# Designing a minibinder for dienelactone hydrolase

How can a small protein cover exposed hydrophobic side chains while satisfying the charges and backbone groups around them? This site on dienelactone hydrolase from an Actinomycetes bacterium poses that problem. All structures and binding outcomes here are computed predictions, not measurements.

Target sequence: MVDEFILEFTHDRVMDFIFPGLPPTGRPVSLPTVAIVGLKDGRVDYEHIYWDQASALRQIGRLDAPGLPVVGAEASERLRRLVGSRRRRGRRTR

Starting binder: LTVTPFIDDDGEVWFRVVDDDDEYEFRARDPLHFPGGAPFYRLPLDDDTSLLANLDGNVMRMRRL

Predicted starting complex, target first:
Amino acid sequence: MVDEFILEFTHDRVMDFIFPGLPPTGRPVSLPTVAIVGLKDGRVDYEHIYWDQASALRQIGRLDAPGLPVVGAEASERLRRLVGSRRRRGRRTR
Amino acid sequence: LTVTPFIDDDGEVWFRVVDDDDEYEFRARDPLHFPGGAPFYRLPLDDDTSLLANLDGNVMRMRRL
């Protein structure tokens, strides 16, 4: 099973799960996130989580890559629009 | 909004969420493991939003699409 969601937070403390070794920057972060969930006997067996680390680092001001196509927080807004567009255009009967 | 971990009399870990006058308590269940750091626990607030909190004091909002 694939779970797709938006994580939102402010980098207001040490966050080693995503920014190991970085002091807090005070910057807001919004990230499209994917979890791959393995089920066994109807229970969660494992969960693997993925996101765009370049986008996360750019949003807190710790990636300087001029001329490269690195997206910021607008990726979350685009994903919400894409999902809304599919629901309006190809709505399921269920 | 504040999120505070605590341990009950049976040794189970919980999170207390205080939002103005509202208070909620969630048992720490079914950890969500990121590639690093302490695991997160999902604290469902409503149909579209959960908090993710860990014992390191990190809190994030999880928005369902």

The binder's sixth strand pairs with the backbone of target Ile6 and Glu8, while a binder loop covers target Phe17, Ile49 and Trp51. Residues belong to the binder unless marked as the target's. Each variant is built from and compared with the reference, the best design so far.

## Variant 1

Q: In the loop, Pro35 rests on target Trp51 and Gly37 grazes target Phe17. What do Pro35→Val and Gly37→Tyr do?

A: Predicted binding is greatly reduced, and the binder cannot be placed reliably. Replacing rigid proline and flexible glycine may distort the loop.

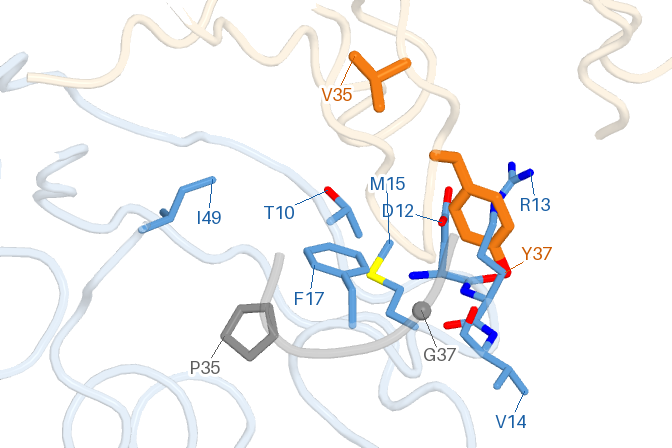
Pro35→Val and Gly37→Tyr overlaid on the reference pose near target Phe17 and Ile49, with old side chains gray, new ones orange and target residues blue. These views use one predicted model apiece and draw its polar contacts as dashes; a bond that most other predictions lack is treated as absent in the text.

## Variant 2

Q: Gly37 grazes target Phe17, while strand residue Arg63 pairs with target Ile6 and salt-bridges target Glu8. What follows from Gly37→Arg and Arg63→Lys?

A: The pair is expected to hurt. No dependable pose emerges, so contacts cannot explain why.

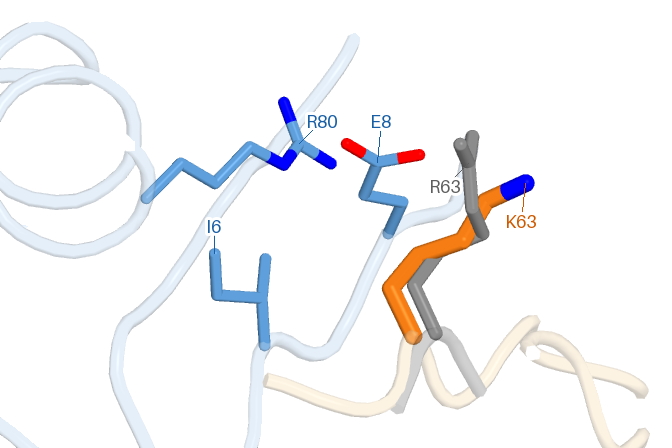
Arg63→Lys beside target Ile6, Glu8 and Arg80.

## Variant 3

Q: Strand residue Asn58 lies against target Phe17. How does Asn58→Asp fare?

A: Predicted binding is improved, and this becomes the reference. Asp58 salt-bridges target Arg13 and touches target Met15 and Phe17. A backbone hydrogen bond to that arginine shifts from Gly57 to Asp56. Adding a complementary charge without extra bulk probably explains the gain.

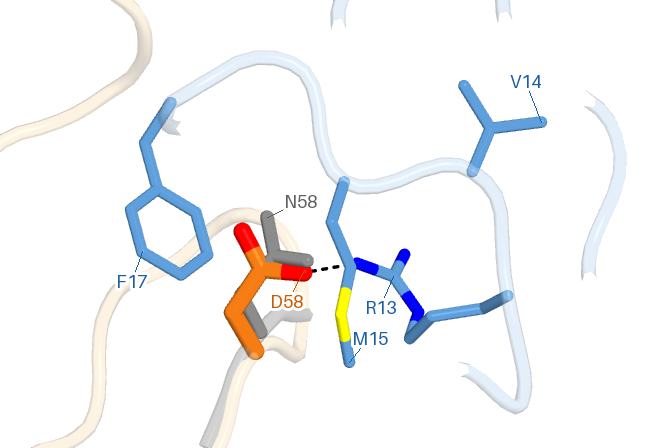
Asn58→Asp beside target Arg13, Met15 and Phe17.

## Variant 4

Q: In the loops, Leu32 touches target Glu47 and Ile49, Gly37 grazes target Phe17, Asp56 hydrogen-bonds to target Arg13, and Leu65 reaches target Leu79, Arg80 and Val83. What about Leu32→Phe, Gly37→Phe, Asp56→Ser and Leu65→Met?

A: Together they are predicted to be harmful. Both phenylalanines add packing, but Phe34 loses target Leu7 and Pro35 loses target Trp51. The added bulk may displace the loop.

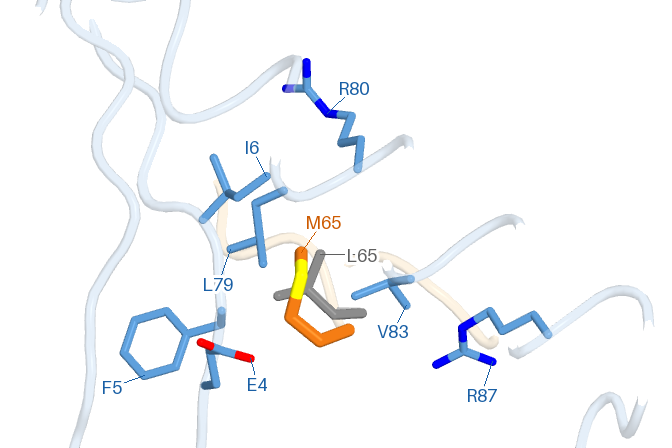
Leu65→Met beside target Ile6, Leu79 and Val83.

## Variant 5

Q: Loop residue His33 brushes target Glu47 and Ile49, and Asp58 salt-bridges target Arg13. What do His33→Arg and Asp58→Asn do?

A: Predicted binding is reduced. Arg33 gains a backbone hydrogen bond to target Glu47, but position 58 loses its salt bridge. That loss is the likely cause, given variant 3.

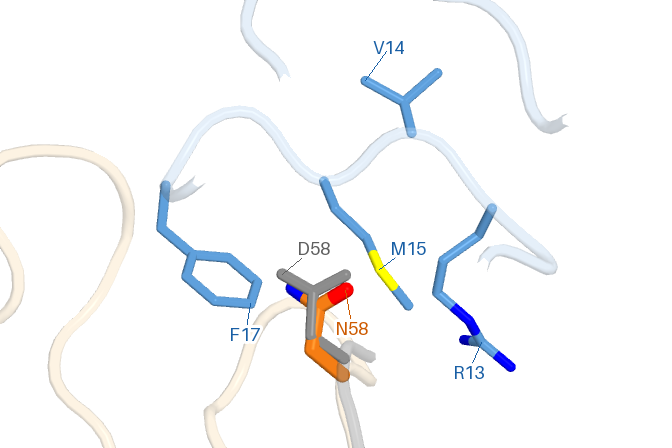
Asp58→Asn beside target Arg13 and Phe17.

## Variant 6

Q: On the strand, Met62 contacts target Phe5, and Arg63 salt-bridges target Glu8 near target Arg80. How do Met62→Lys and Arg63→Lys fare?

A: Predicted binding is essentially unchanged, so the reference stays. Lys62 keeps the packing and salt-bridges target Asp3, while Arg42 pairs with target Glu47. Lys63 gives up both the salt bridge and the nearby like charge. Gains and losses may cancel.

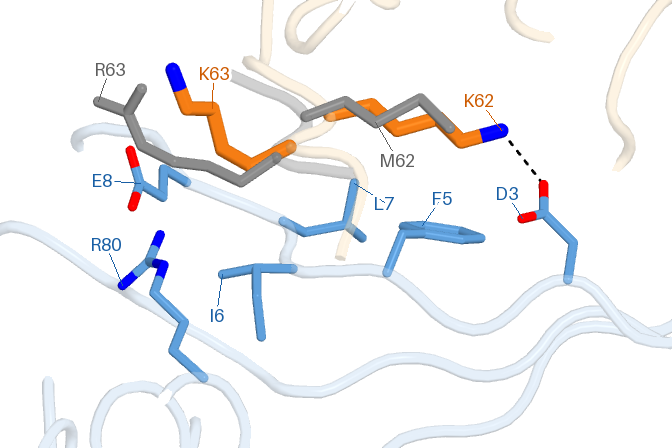
Met62→Lys and Arg63→Lys beside target Asp3, Phe5 and Glu8.

## Variant 7

Q: Pro35 rests on target Trp51, and Met62 on target Phe5. What follows from Pro35→Phe and Met62→Lys?

A: The pair is expected to help, and both enter the reference. Phe35 spreads across target Phe5, Leu7, Phe17, Ile49 and Trp51, and Lys62 salt-bridges target Asp3, though Leu32 and Phe34 lose some packing. The ring plausibly covers this hydrophobic patch better, but neither substitution is tested alone.

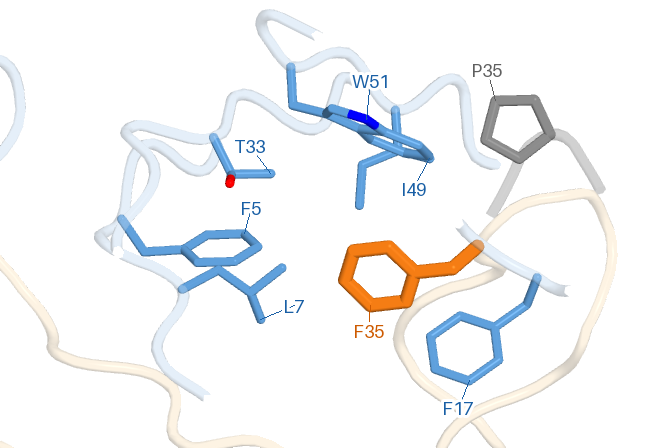
Pro35→Phe near target Phe17, Ile49 and Trp51, with the old binder overlaid on the new pose.

## Variant 8

Q: Asp47 in a loop and Thr49 in the fifth strand make no lasting target contact. What about Asp47→Leu and Thr49→Ser?

A: They are predicted to be very harmful, leaving no reliable pose. Interface contacts do not explain this; the binder's own fold may suffer.

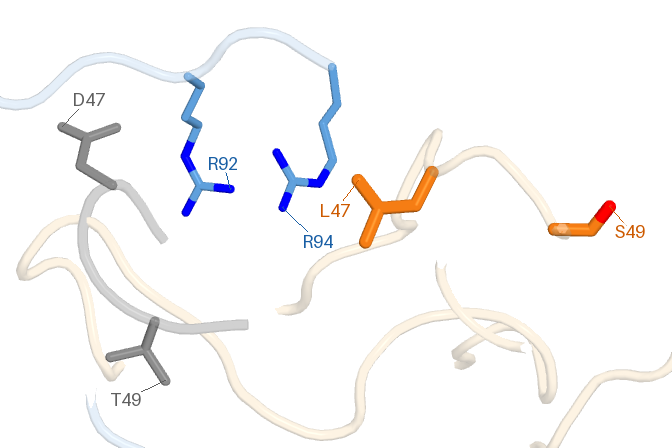
Asp47→Leu and Thr49→Ser overlaid on the reference pose, with target Arg92 and Arg94.

## Variant 9

Q: Phe34 contacts target Glu47, loop residue Ala38 grazes target Phe17, Arg63 salt-bridges target Glu8, and Leu65 lies against target Ile6, Leu79 and Val83. What do Phe34→Leu, Ala38→Pro, Arg63→Lys and Leu65→Ile do?

A: Predicted binding is improved, and all four join the reference. Leu34 touches target Glu47 and Ile49, and Ile65 adds a backbone hydrogen bond to target Arg87. Lys63 keeps the strand pairing without the salt bridge, while Pro38 has no lasting contact. Better fit or a stiffer loop could contribute, but the credit cannot be divided.

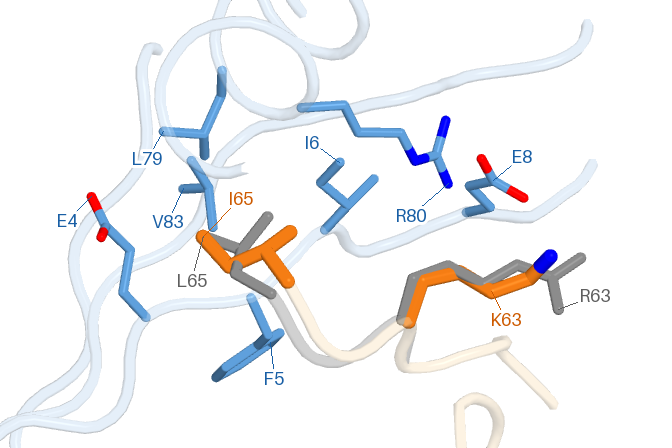
Leu65→Ile and Arg63→Lys beside target Ile6, Glu8, Leu79 and Val83.

## Variant 10

Q: Loop residue Phe40 touches target Phe17, and strand residue Met60 covers target Leu7, Phe9 and Phe17. How do Phe40→Ile and Met60→Leu fare?

A: Predicted binding is sharply reduced, with no trustworthy pose. Both replacements are hydrophobic, so side-chain shape probably matters at one or both positions.

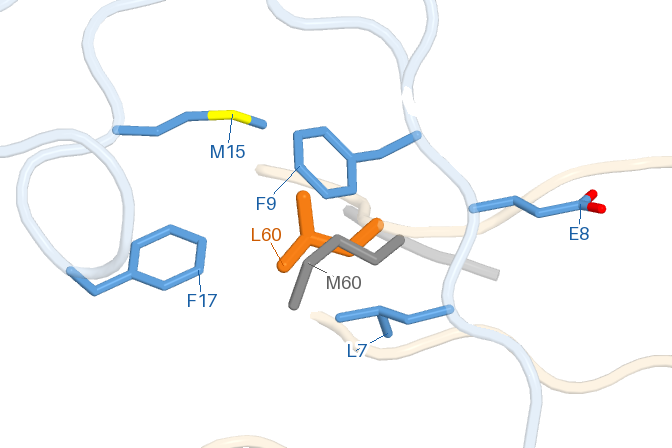
Met60→Leu overlaid on the reference pose near target Leu7, Phe9 and Phe17.

## Variant 11

Q: Loop residue Leu34 lies against target Glu47 and Ile49. What follows from Leu34→Asp?

A: This substitution is expected to hurt. Asp34 hardly reaches either residue, although His33 and Phe35 gain contacts. A short, negative side chain probably suits neither the acidic neighbour nor the hydrophobic one.

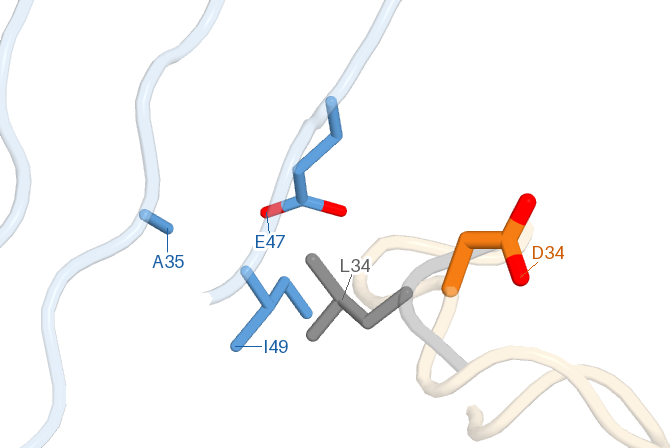
Leu34→Asp beside target Glu47 and Ile49.

## Variant 12

Q: Leu34 touches target Ile49, Met60 covers target Phe9, Lys62 salt-bridges target Asp3, and Lys63 pairs with target Ile6. What about Leu34→Asp, Met60→Phe, Lys62→Met and Lys63→Arg?

A: The set is predicted to be very harmful, and its placement is uncertain. Asp34 is already unfavorable alone, and the other substitutions apparently deepen the loss, perhaps through crowding at position 60.

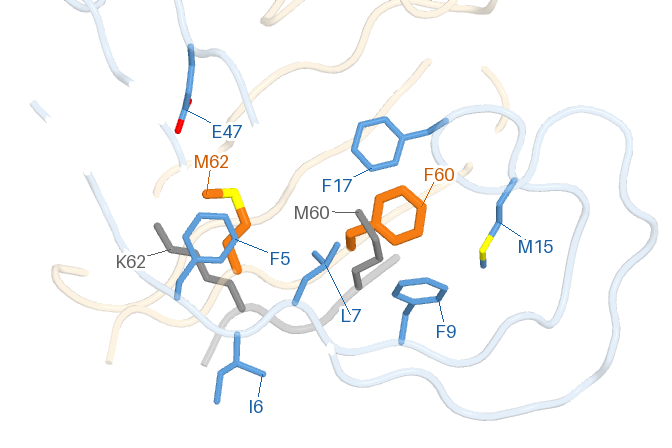
Met60→Phe and Lys62→Met beside target Phe5, Leu7, Phe9 and Phe17.

## Variant 13

Q: Phe40 touches target Phe17, and strand residue Arg61 pairs with the backbone of target Glu8. What do Phe40→Met and Arg61→Leu do?

A: Predicted binding is greatly reduced. Leu61 keeps the pairing and adds packing, but Met40 makes no lasting contact, and Lys63 stops packing against target Ile6. Losing the aromatic ring may matter, as in variant 10, though neither variant isolates it.

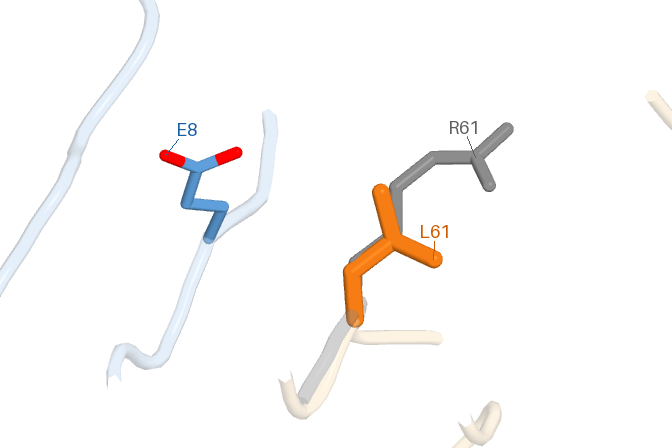
Arg61→Leu beside target Glu8.

## Variant 14

Q: Leu32 contacts target Glu47, and Leu52 in the fifth strand grazes target Leu7. How do Leu32→Phe and Leu52→Val fare?

A: They are expected to hurt badly. Phe32 reaches target Ile49, but Phe35 loses it, His33 and Leu34 lose contacts with target Glu47, and Val52 has no stable contact. The ring may crowd the loop, or valine may support it less well.

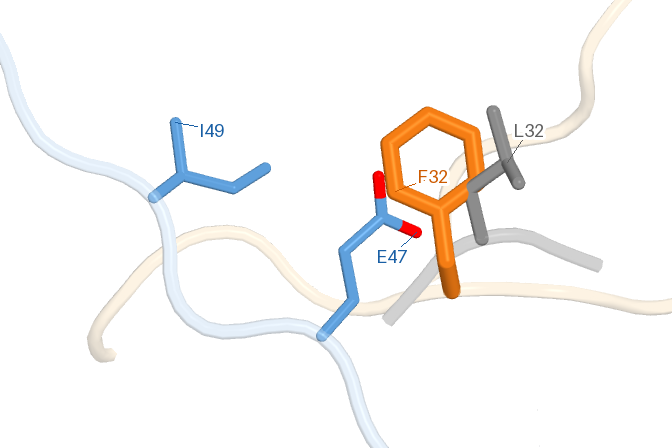
Leu32→Phe beside target Glu47 and Ile49.

## Variant 15

Q: Arg61 pairs with the backbone of target Glu8. What follows from Arg61→Lys?

A: The swap is predicted to be harmless but offers no clear gain, so the reference stays. The hydrogen bond persists, presumably because it needs only backbone atoms.

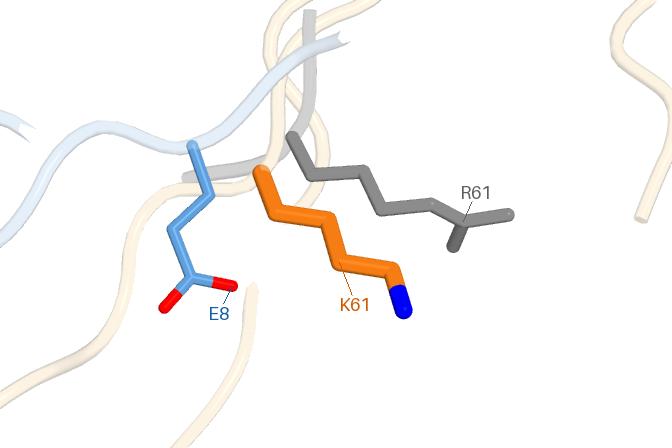
Arg61→Lys beside target Glu8.

## Variant 16

Q: His33 hydrogen-bonds to target Glu47, Lys62 salt-bridges target Asp3, and Lys63 and Ile65 touch target Ile6. What about His33→Tyr, Lys62→Met, Lys63→Tyr and Ile65→Leu?

A: Predicted binding is reduced. The backbone hydrogen bonds survive, while Met62 trades the salt bridge for contact with target Leu7. The lost charge pair may contribute, but it is not tested separately.

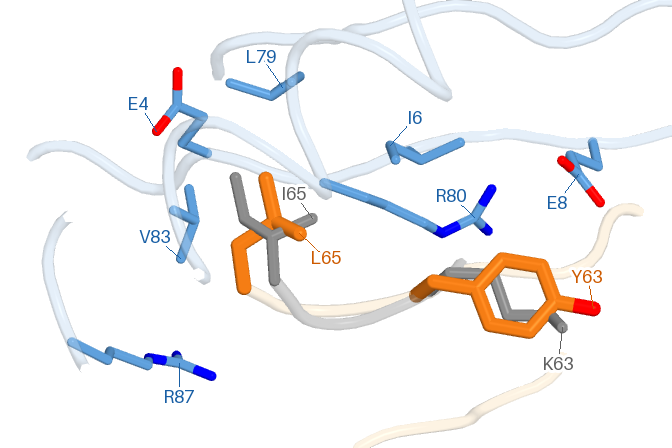
Ile65→Leu and Lys63→Tyr beside target Ile6, Glu8 and Val83.

## What this target wants

The best design is variant 9, with predicted binding greatly improved over the start. It carries Phe34→Leu, Pro35→Phe, Ala38→Pro, Asn58→Asp, Met62→Lys, Arg63→Lys and Leu65→Ile.

Final binder: LTVTPFIDDDGEVWFRVVDDDDEYEFRARDPLHLFGGPPFYRLPLDDDTSLLANLDGDVMRKKRI

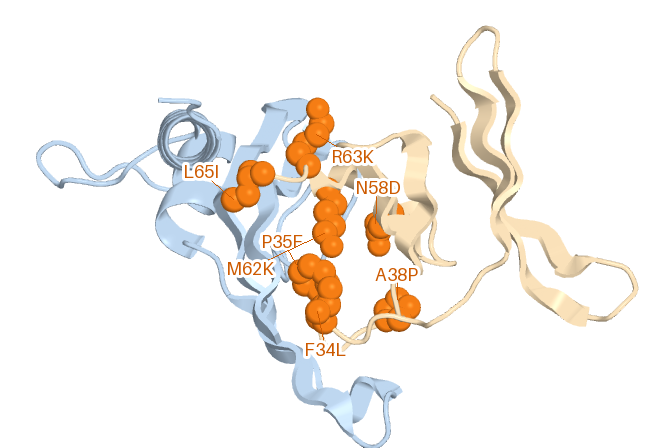
The final complex, with the target pale blue, the binder pale orange and side chains that differ from the start as orange spheres.

The predictions favor a strand whose positions 61 and 63 pair with the backbone of target Glu8 and Ile6. Beside it, they favor hydrophobic cover: Leu34 and Phe35 over target Ile49, Phe35 on target Trp51, Phe40 and Met60 around target Phe17, and Ile65 against target Leu79 and Val83. At the edges they favor complementary charges, most clearly Asp58 facing target Arg13 and less certainly Lys62 facing target Asp3.

They disfavor aspartate at position 34. Combined substitutions also suggest avoiding bulky residues at 32 and 37, replacing Phe40 or Met60, and assuming that residues outside the interface can change freely.